# Design review: a minibinder against an HPr domain-containing protein

Target sequence: MIEKPVKINLSTGLEARPVAQLVQVASQYNSEIHVKVGEKKVNAKSIMGMMTLGLDAGEEVTLLVNGEDEEDAIHSIEKYLSNQ

Starting binder sequence: SLSKKEIYKLAMKAVKKVKKKQAEMSEEEKILVYDAIGGLLIEAGVSREEFKKVMKELMPDISERLLERFYKVVKEFAHEREEIYIRILKKFLN

All structures, and every verdict on binding, are computed rather than measured.

## Tyrosine 85 to phenylalanine

The binder's Tyr85, in helix 4, only grazes target Ile47. Removing its hydroxyl is disfavored by the calculation, so the starting design remains the parent sequence. Phe85 makes no lasting contact, and binder Glu80 loses its hydrogen bond to target Gln24, suggesting an indirect cost.

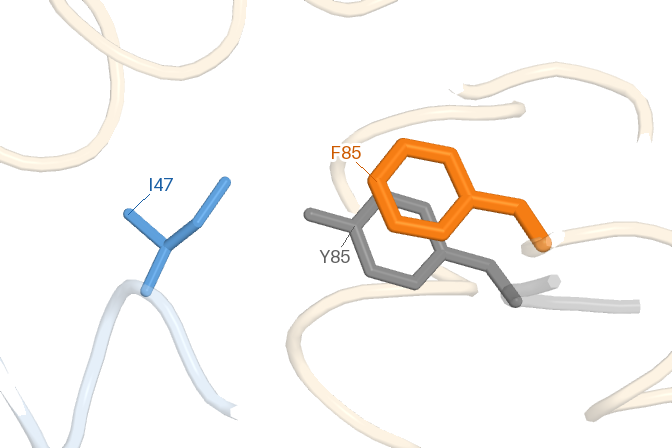
Tyrosine 85 to phenylalanine beside target Ile47, with the old side chain gray, the new one orange and the target blue. In every panel, a dashed line is a polar contact in that particular model; the discussion ignores those that don't recur across predictions.

## Phenylalanine 70 to valine, valine 74 to aspartate

In binder helix 4, Phe70 rests against target Ile47, Met48 and Met51, while Val74 brushes Ile47. The variant ranks about level with the parent sequence and is not kept. Val70 reaches only Met48, and Asp74 stays marginal. Binder Arg69 and Val73 pick up Met51 and Ile47 respectively, which may compensate for the missing ring.

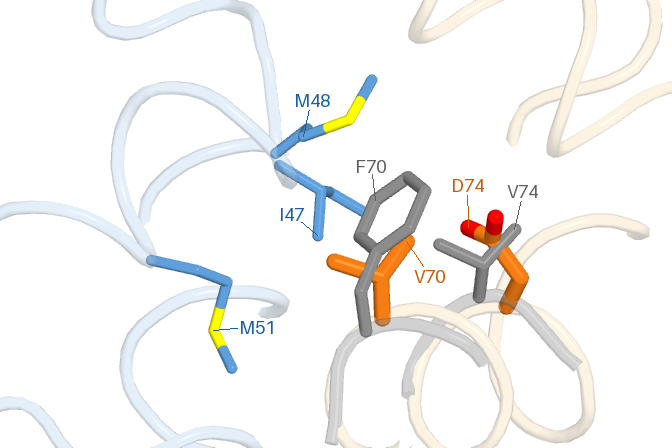
Phenylalanine 70 to valine and valine 74 to aspartate, with target Ile47, Met48 and Met51.

## Arginine 81 to glutamate

Arg81, in binder helix 4, hydrogen-bonds to the target's Gln24, Ser27 and Lys45 backbone, and touches Ile47. With glutamate here, the design is expected to be a far weaker binder. No reliable bound structure emerges. A shorter, negative side chain may be unable to replace those bonds and costly to bury near Ile47.

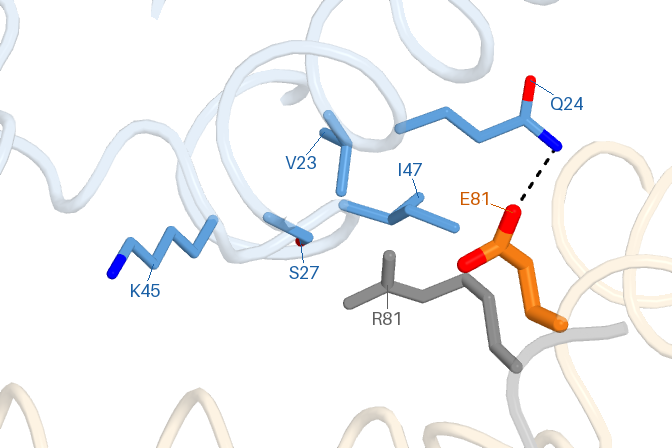
Arginine 81 to glutamate, with target Gln24, Ser27, Lys45 and Ile47.

## Phenylalanine 77 to methionine, glutamate 80 to lysine

Along binder helix 4, Phe77 covers target Ala20 and Gln21, and Glu80 hydrogen-bonds to target Gln24. This pair ranks lower. Met77 contacts Ala20 and Gln24, but Lys80 scarcely reaches Gln24, and binder Arg81 lets go of it. The lost hydrogen bonds are a plausible cause, though the two changes cannot be separated.

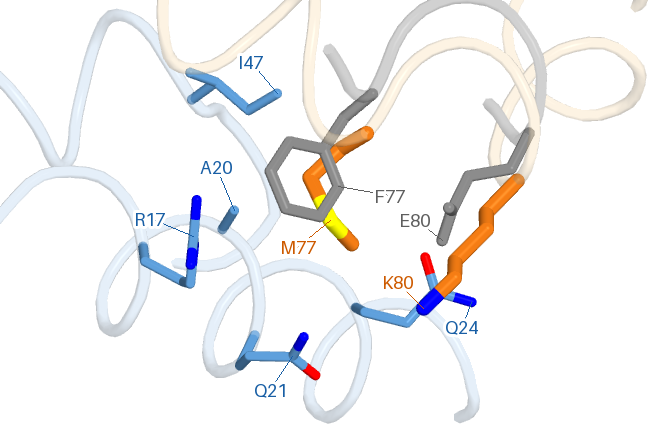
Phenylalanine 77 to methionine and glutamate 80 to lysine, with target Ala20, Gln21 and Gln24.

## Glutamate 76 to tryptophan

Glu76, in binder helix 4, forms a salt bridge with target Arg17. The calculation disfavors tryptophan here. Its ring lies against Arg17, but that packing probably does not repay the loss of the charge pair.

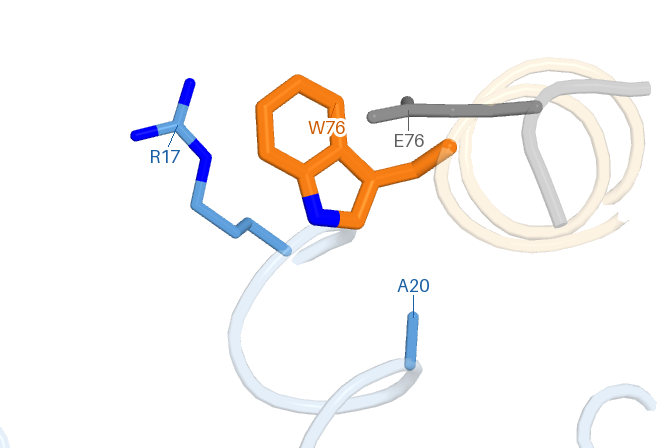
Glutamate 76 to tryptophan, with target Arg17 and Ala20.

## Glutamate 28 to asparagine

Glu28, in binder helix 2, touches and hydrogen-bonds to His34 on a target strand. The asparagine variant ranks higher and becomes the parent sequence. Asn28 keeps the bond to His34 and adds one to target Asn43. A shorter polar side chain seems better placed to serve both partners.

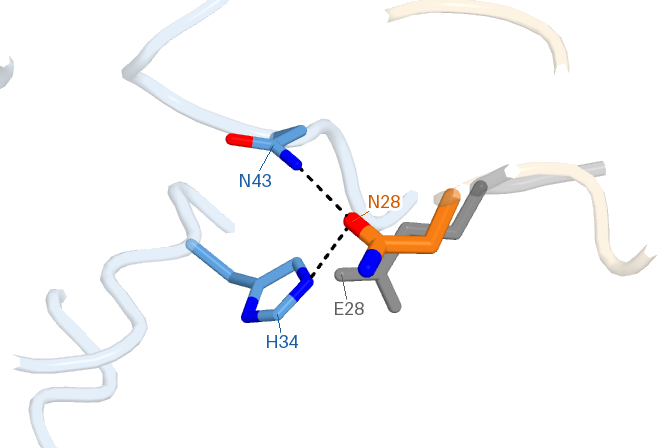
Glutamate 28 to asparagine, with target His34 and Asn43.

## Asparagine 28 to aspartate, arginine 81 to leucine

Binder Asn28 links target His34 and Asn43, while binder Arg81 bonds to the target's Gln24, Ser27 and Lys45 backbone. The combination is favored by the calculation, and both changes are carried forward.

Asp28 retains both hydrogen bonds, and Leu81 settles against target Ile47. Binder Ile84 now contacts Gln24 and Ser27, and binder Arg87 bonds to the Ser27 backbone. Neither change can be credited alone, but the arginine is evidently replaceable. A hydrophobic residue may suit this spot in a way the earlier glutamate does not.

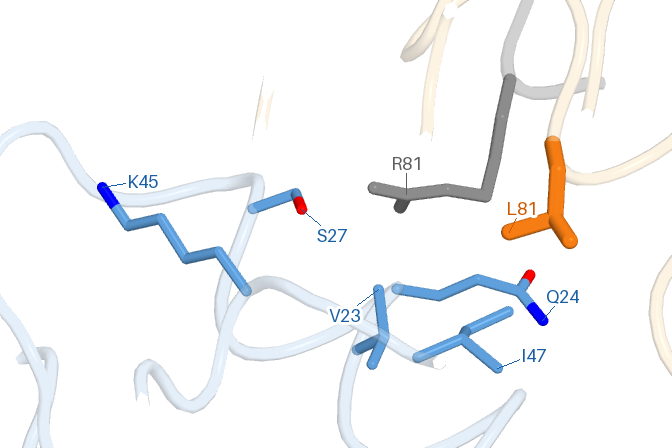
Arginine 81 to leucine, with target Gln24, Ser27, Lys45 and Ile47.

## Leucine 66 to valine, isoleucine 84 to glutamine

In binder helix 4, Leu66 touches target Met51, and Ile84 lies across target Gln24 and Ser27. The result is expected to be a weaker binder. Val66 keeps Met51 and adds target Thr52, while Gln84 trades packing for a hydrogen bond to Ser27. Binder Arg87 loses its backbone bond there. The trade may be a poor one, although valine could share the blame.

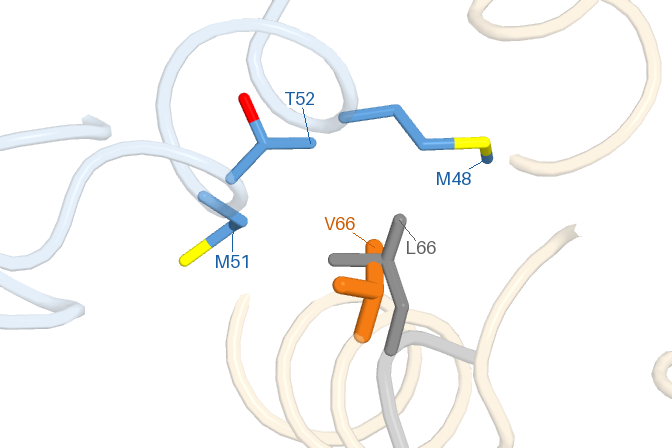
Leucine 66 to valine, with target Met48, Met51 and Thr52.

## Isoleucine 31 to glutamate

Ile31, in binder helix 2, sits against Ser46 in a target loop. The glutamate variant ranks far lower. Glu31 instead contacts target Asn43 and bonds to its backbone, and binder Leu32 also loses Ser46. Stripping water from a carboxylate at this hydrophobic position probably costs more than the new bond returns.

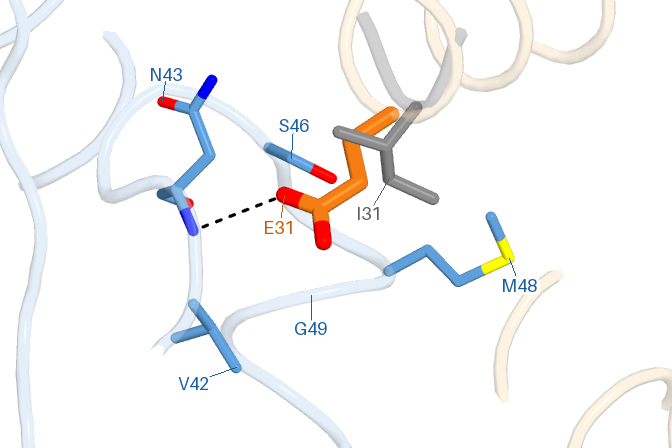
Isoleucine 31 to glutamate, with target Asn43, Ser46 and Met48.

## Valine 74 to phenylalanine, isoleucine 88 to arginine

Both positions are in binder helix 4, where Val74 just reaches target Ile47 and Ile88 has no persistent contact. Together the changes are expected to give a stronger binder, which becomes the parent sequence.

Phe74 presses against target Ile47 and Met48, and Arg88 hydrogen-bonds to the backbone of target Lys45. Nearby packing shifts: binder Met55 gains Met48, while binder Phe70 and Leu81 give up Ile47. Fuller hydrophobic coverage, the new bond or both may account for the gain.

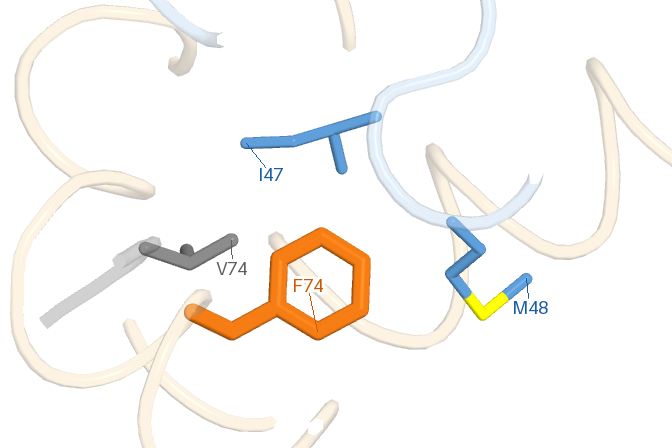
Valine 74 to phenylalanine, with target Ile47 and Met48.

## Phenylalanine 77 to tyrosine

Binder Phe77 now lies over Ala16, Arg17 and Ala20 on a target helix. The calculation has no clear preference between the two rings, so phenylalanine stays. Tyr77 covers the same residues, suggesting that the ring matters more than the hydroxyl. Binder Glu80 loses its salt bridge to Arg17 without an evident net cost.

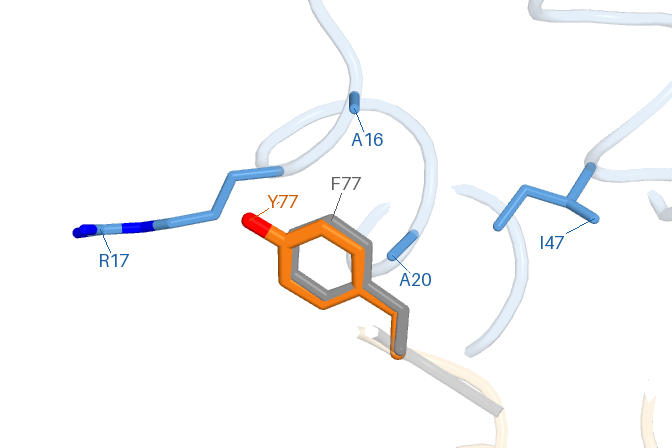
Phenylalanine 77 to tyrosine, with target Ala16, Arg17 and Ala20.

## Isoleucine 84 to glutamine, arginine 88 to methionine

Binder Ile84 contacts target Gln24 and Ser27, and binder Arg88 holds the target's Lys45 backbone. This variant ranks lower. Gln84 again exchanges packing for a bond to Ser27, while Met88, lacking arginine's hydrogen-bond donors, finds no stable partner. Gln84 has now appeared in two disfavored pairs, which casts suspicion on it without isolating its effect.

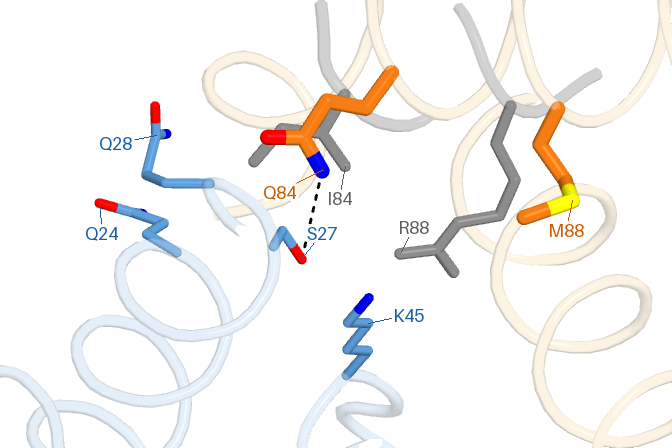
Isoleucine 84 to glutamine and arginine 88 to methionine, with target Gln24, Ser27 and Lys45.

## Methionine 55 to arginine

Met55, in binder helix 3, meets target Met48. Arginine is disfavored by the calculation. Arg55 still touches Met48, but Met59 in the adjoining binder loop no longer does. A charged group likely disturbs the hydrophobic enclosure around this target methionine.

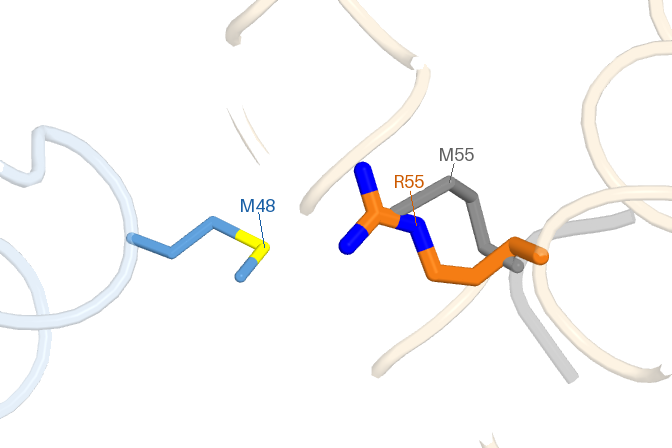
Methionine 55 to arginine, with target Met48.

## Aspartate 35 to leucine

Asp35, in binder helix 2, nestles against target Ser46, Ile47 and Met48, hydrogen-bonding to the serine and to the backbone of the other two. With leucine, a much weaker binder is expected, and the complex cannot be modelled with confidence. Aspartate appears to cap the start of a target helix, where exposed backbone NH groups attract a carboxylate. Leucine is similar in shape, but its side chain accepts no hydrogen bonds.

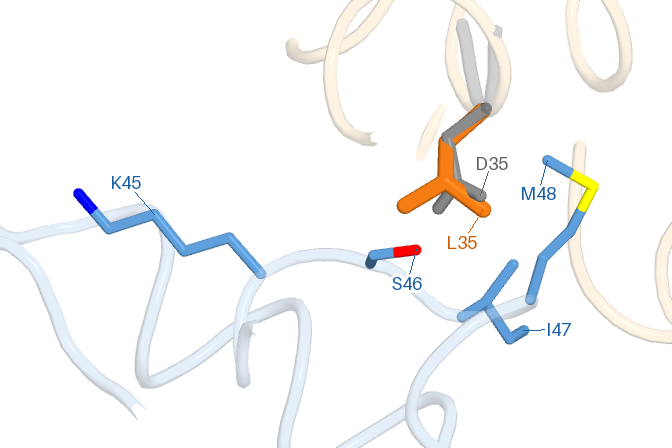
Aspartate 35 to leucine, overlaid on the parent sequence's pose, with target Ser46, Ile47 and Met48.

## Aspartate 35 to methionine

Here a flexible methionine replaces binder Asp35 beside target Ser46, Ile47 and Met48. The variant ranks far below the parent sequence. Met35 touches Ser46 and Met48 but makes none of the hydrogen bonds, and binder Asp28, Ile31 and Leu32 all shed contacts. Packing alone seems unable to seat helix 2 as aspartate does.

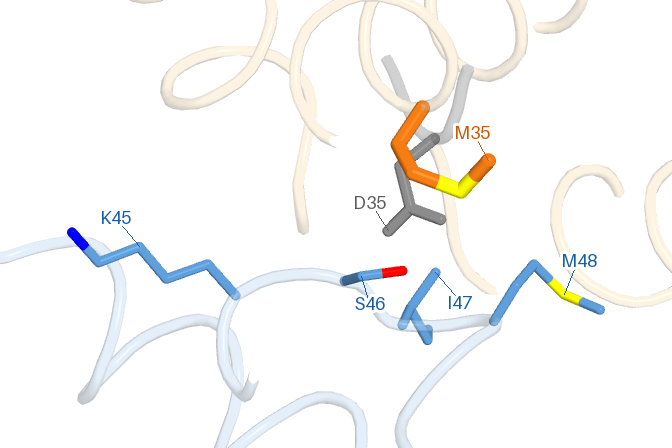
Aspartate 35 to methionine, with target Ser46, Ile47 and Met48.

## Aspartate 35 to glutamine, arginine 69 to tryptophan

Binder Asp35 bonds to the target's Ser46–Met48 segment, while Arg69, in binder helix 4, touches target Met51 and bonds to its backbone. The calculation strongly disfavors this pair and yields no dependable pose. Glutamine can hydrogen-bond, but it is longer than aspartate and uncharged. Given the other position 35 variants, losing aspartate could suffice to explain the drop, leaving the effect of Trp69 unknown.

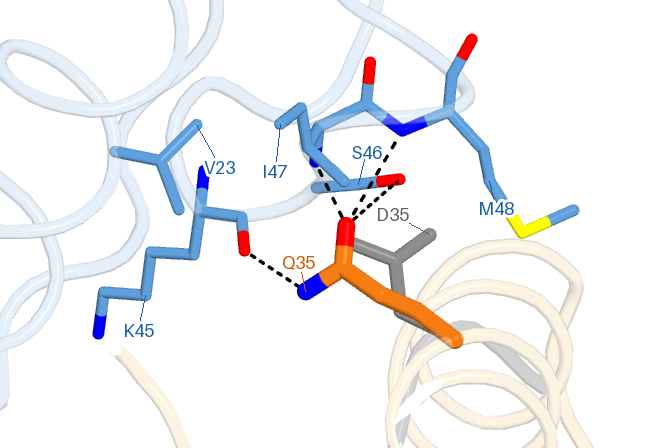
Aspartate 35 to glutamine, with target Ser46, Ile47 and Met48.

## Phenylalanine 77 to isoleucine, isoleucine 84 to serine

Binder Phe77 covers target Ala16, Arg17 and Ala20, and binder Ile84 meets target Gln24 and Ser27. The smaller side chains rank lower. Ile77 keeps Arg17 and Ala20 but swaps Ala16 for target Ile47, and Ser84 has no consistent contact. Thinner coverage of the target helix is a likely reason, and either change could contribute.

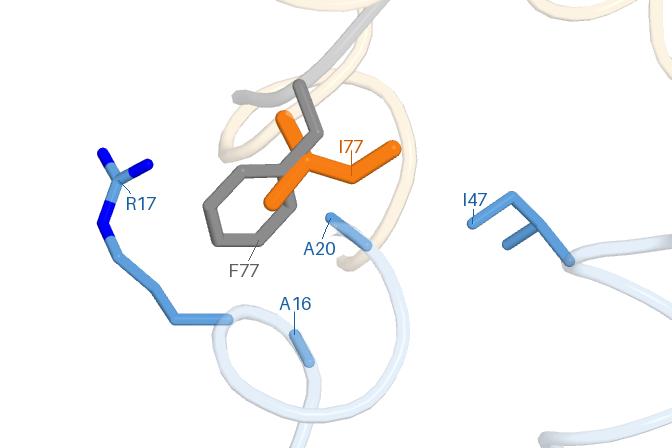
Phenylalanine 77 to isoleucine, with target Ala16, Arg17, Ala20 and Ile47.

## The resulting design

Highest-ranking sequence: SLSKKEIYKLAMKAVKKVKKKQAEMSEDEKILVYDAIGGLLIEAGVSREEFKKVMKELMPDISERLLERFYKVFKEFAHELEEIYIRRLKKFLN

This design carries glutamate 28 to aspartate, valine 74 to phenylalanine, arginine 81 to leucine and isoleucine 88 to arginine. It ranks far higher than the starting design, and its interface is predicted with confidence.

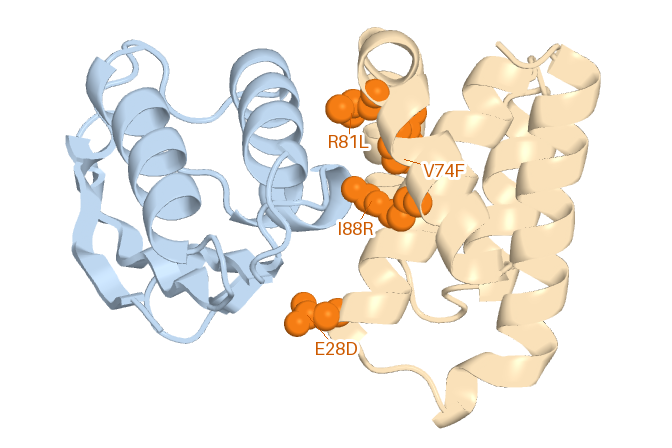
The whole final complex, with the target pale blue, the binder pale orange and side chains that differ from the start as orange spheres.

## What this target wants from a binder

Most clearly, the predictions favor aspartate at binder position 35, bonding to target Ser46 and the backbone of Ile47 and Met48. Every variant that replaces it ranks far lower. On the same helix, they favor a hydrophobic residue at 31 and a short polar one at 28, aspartate or asparagine, that reaches both target His34 and Asn43.

Around target Ile47, Met48 and Met51, the favored surface is hydrophobic, supplied by binder Met55, Met59, Phe70, Val73 and Phe74. It has some latitude, since valine at 70 with aspartate at 74 is tolerated in the starting design.

Along the target helix from Ala16 to Ser27, the predictions favor an aromatic ring at binder position 77, aliphatic residues at 81 and 84, and glutamates at 76 and 80 near target Arg17 and Gln24. Arginine at 88 adds a bond to the target's Lys45 backbone. Support for the residues at 74, 80, 81, 84 and 88 comes from paired changes and is less certain, as is the need for a ring at 77.

The calculation argues against glutamate at binder positions 31 and 81, arginine at 55, tryptophan at 76 and phenylalanine at 85. It also cautions against giving up established packing merely to gain a hydrogen bond.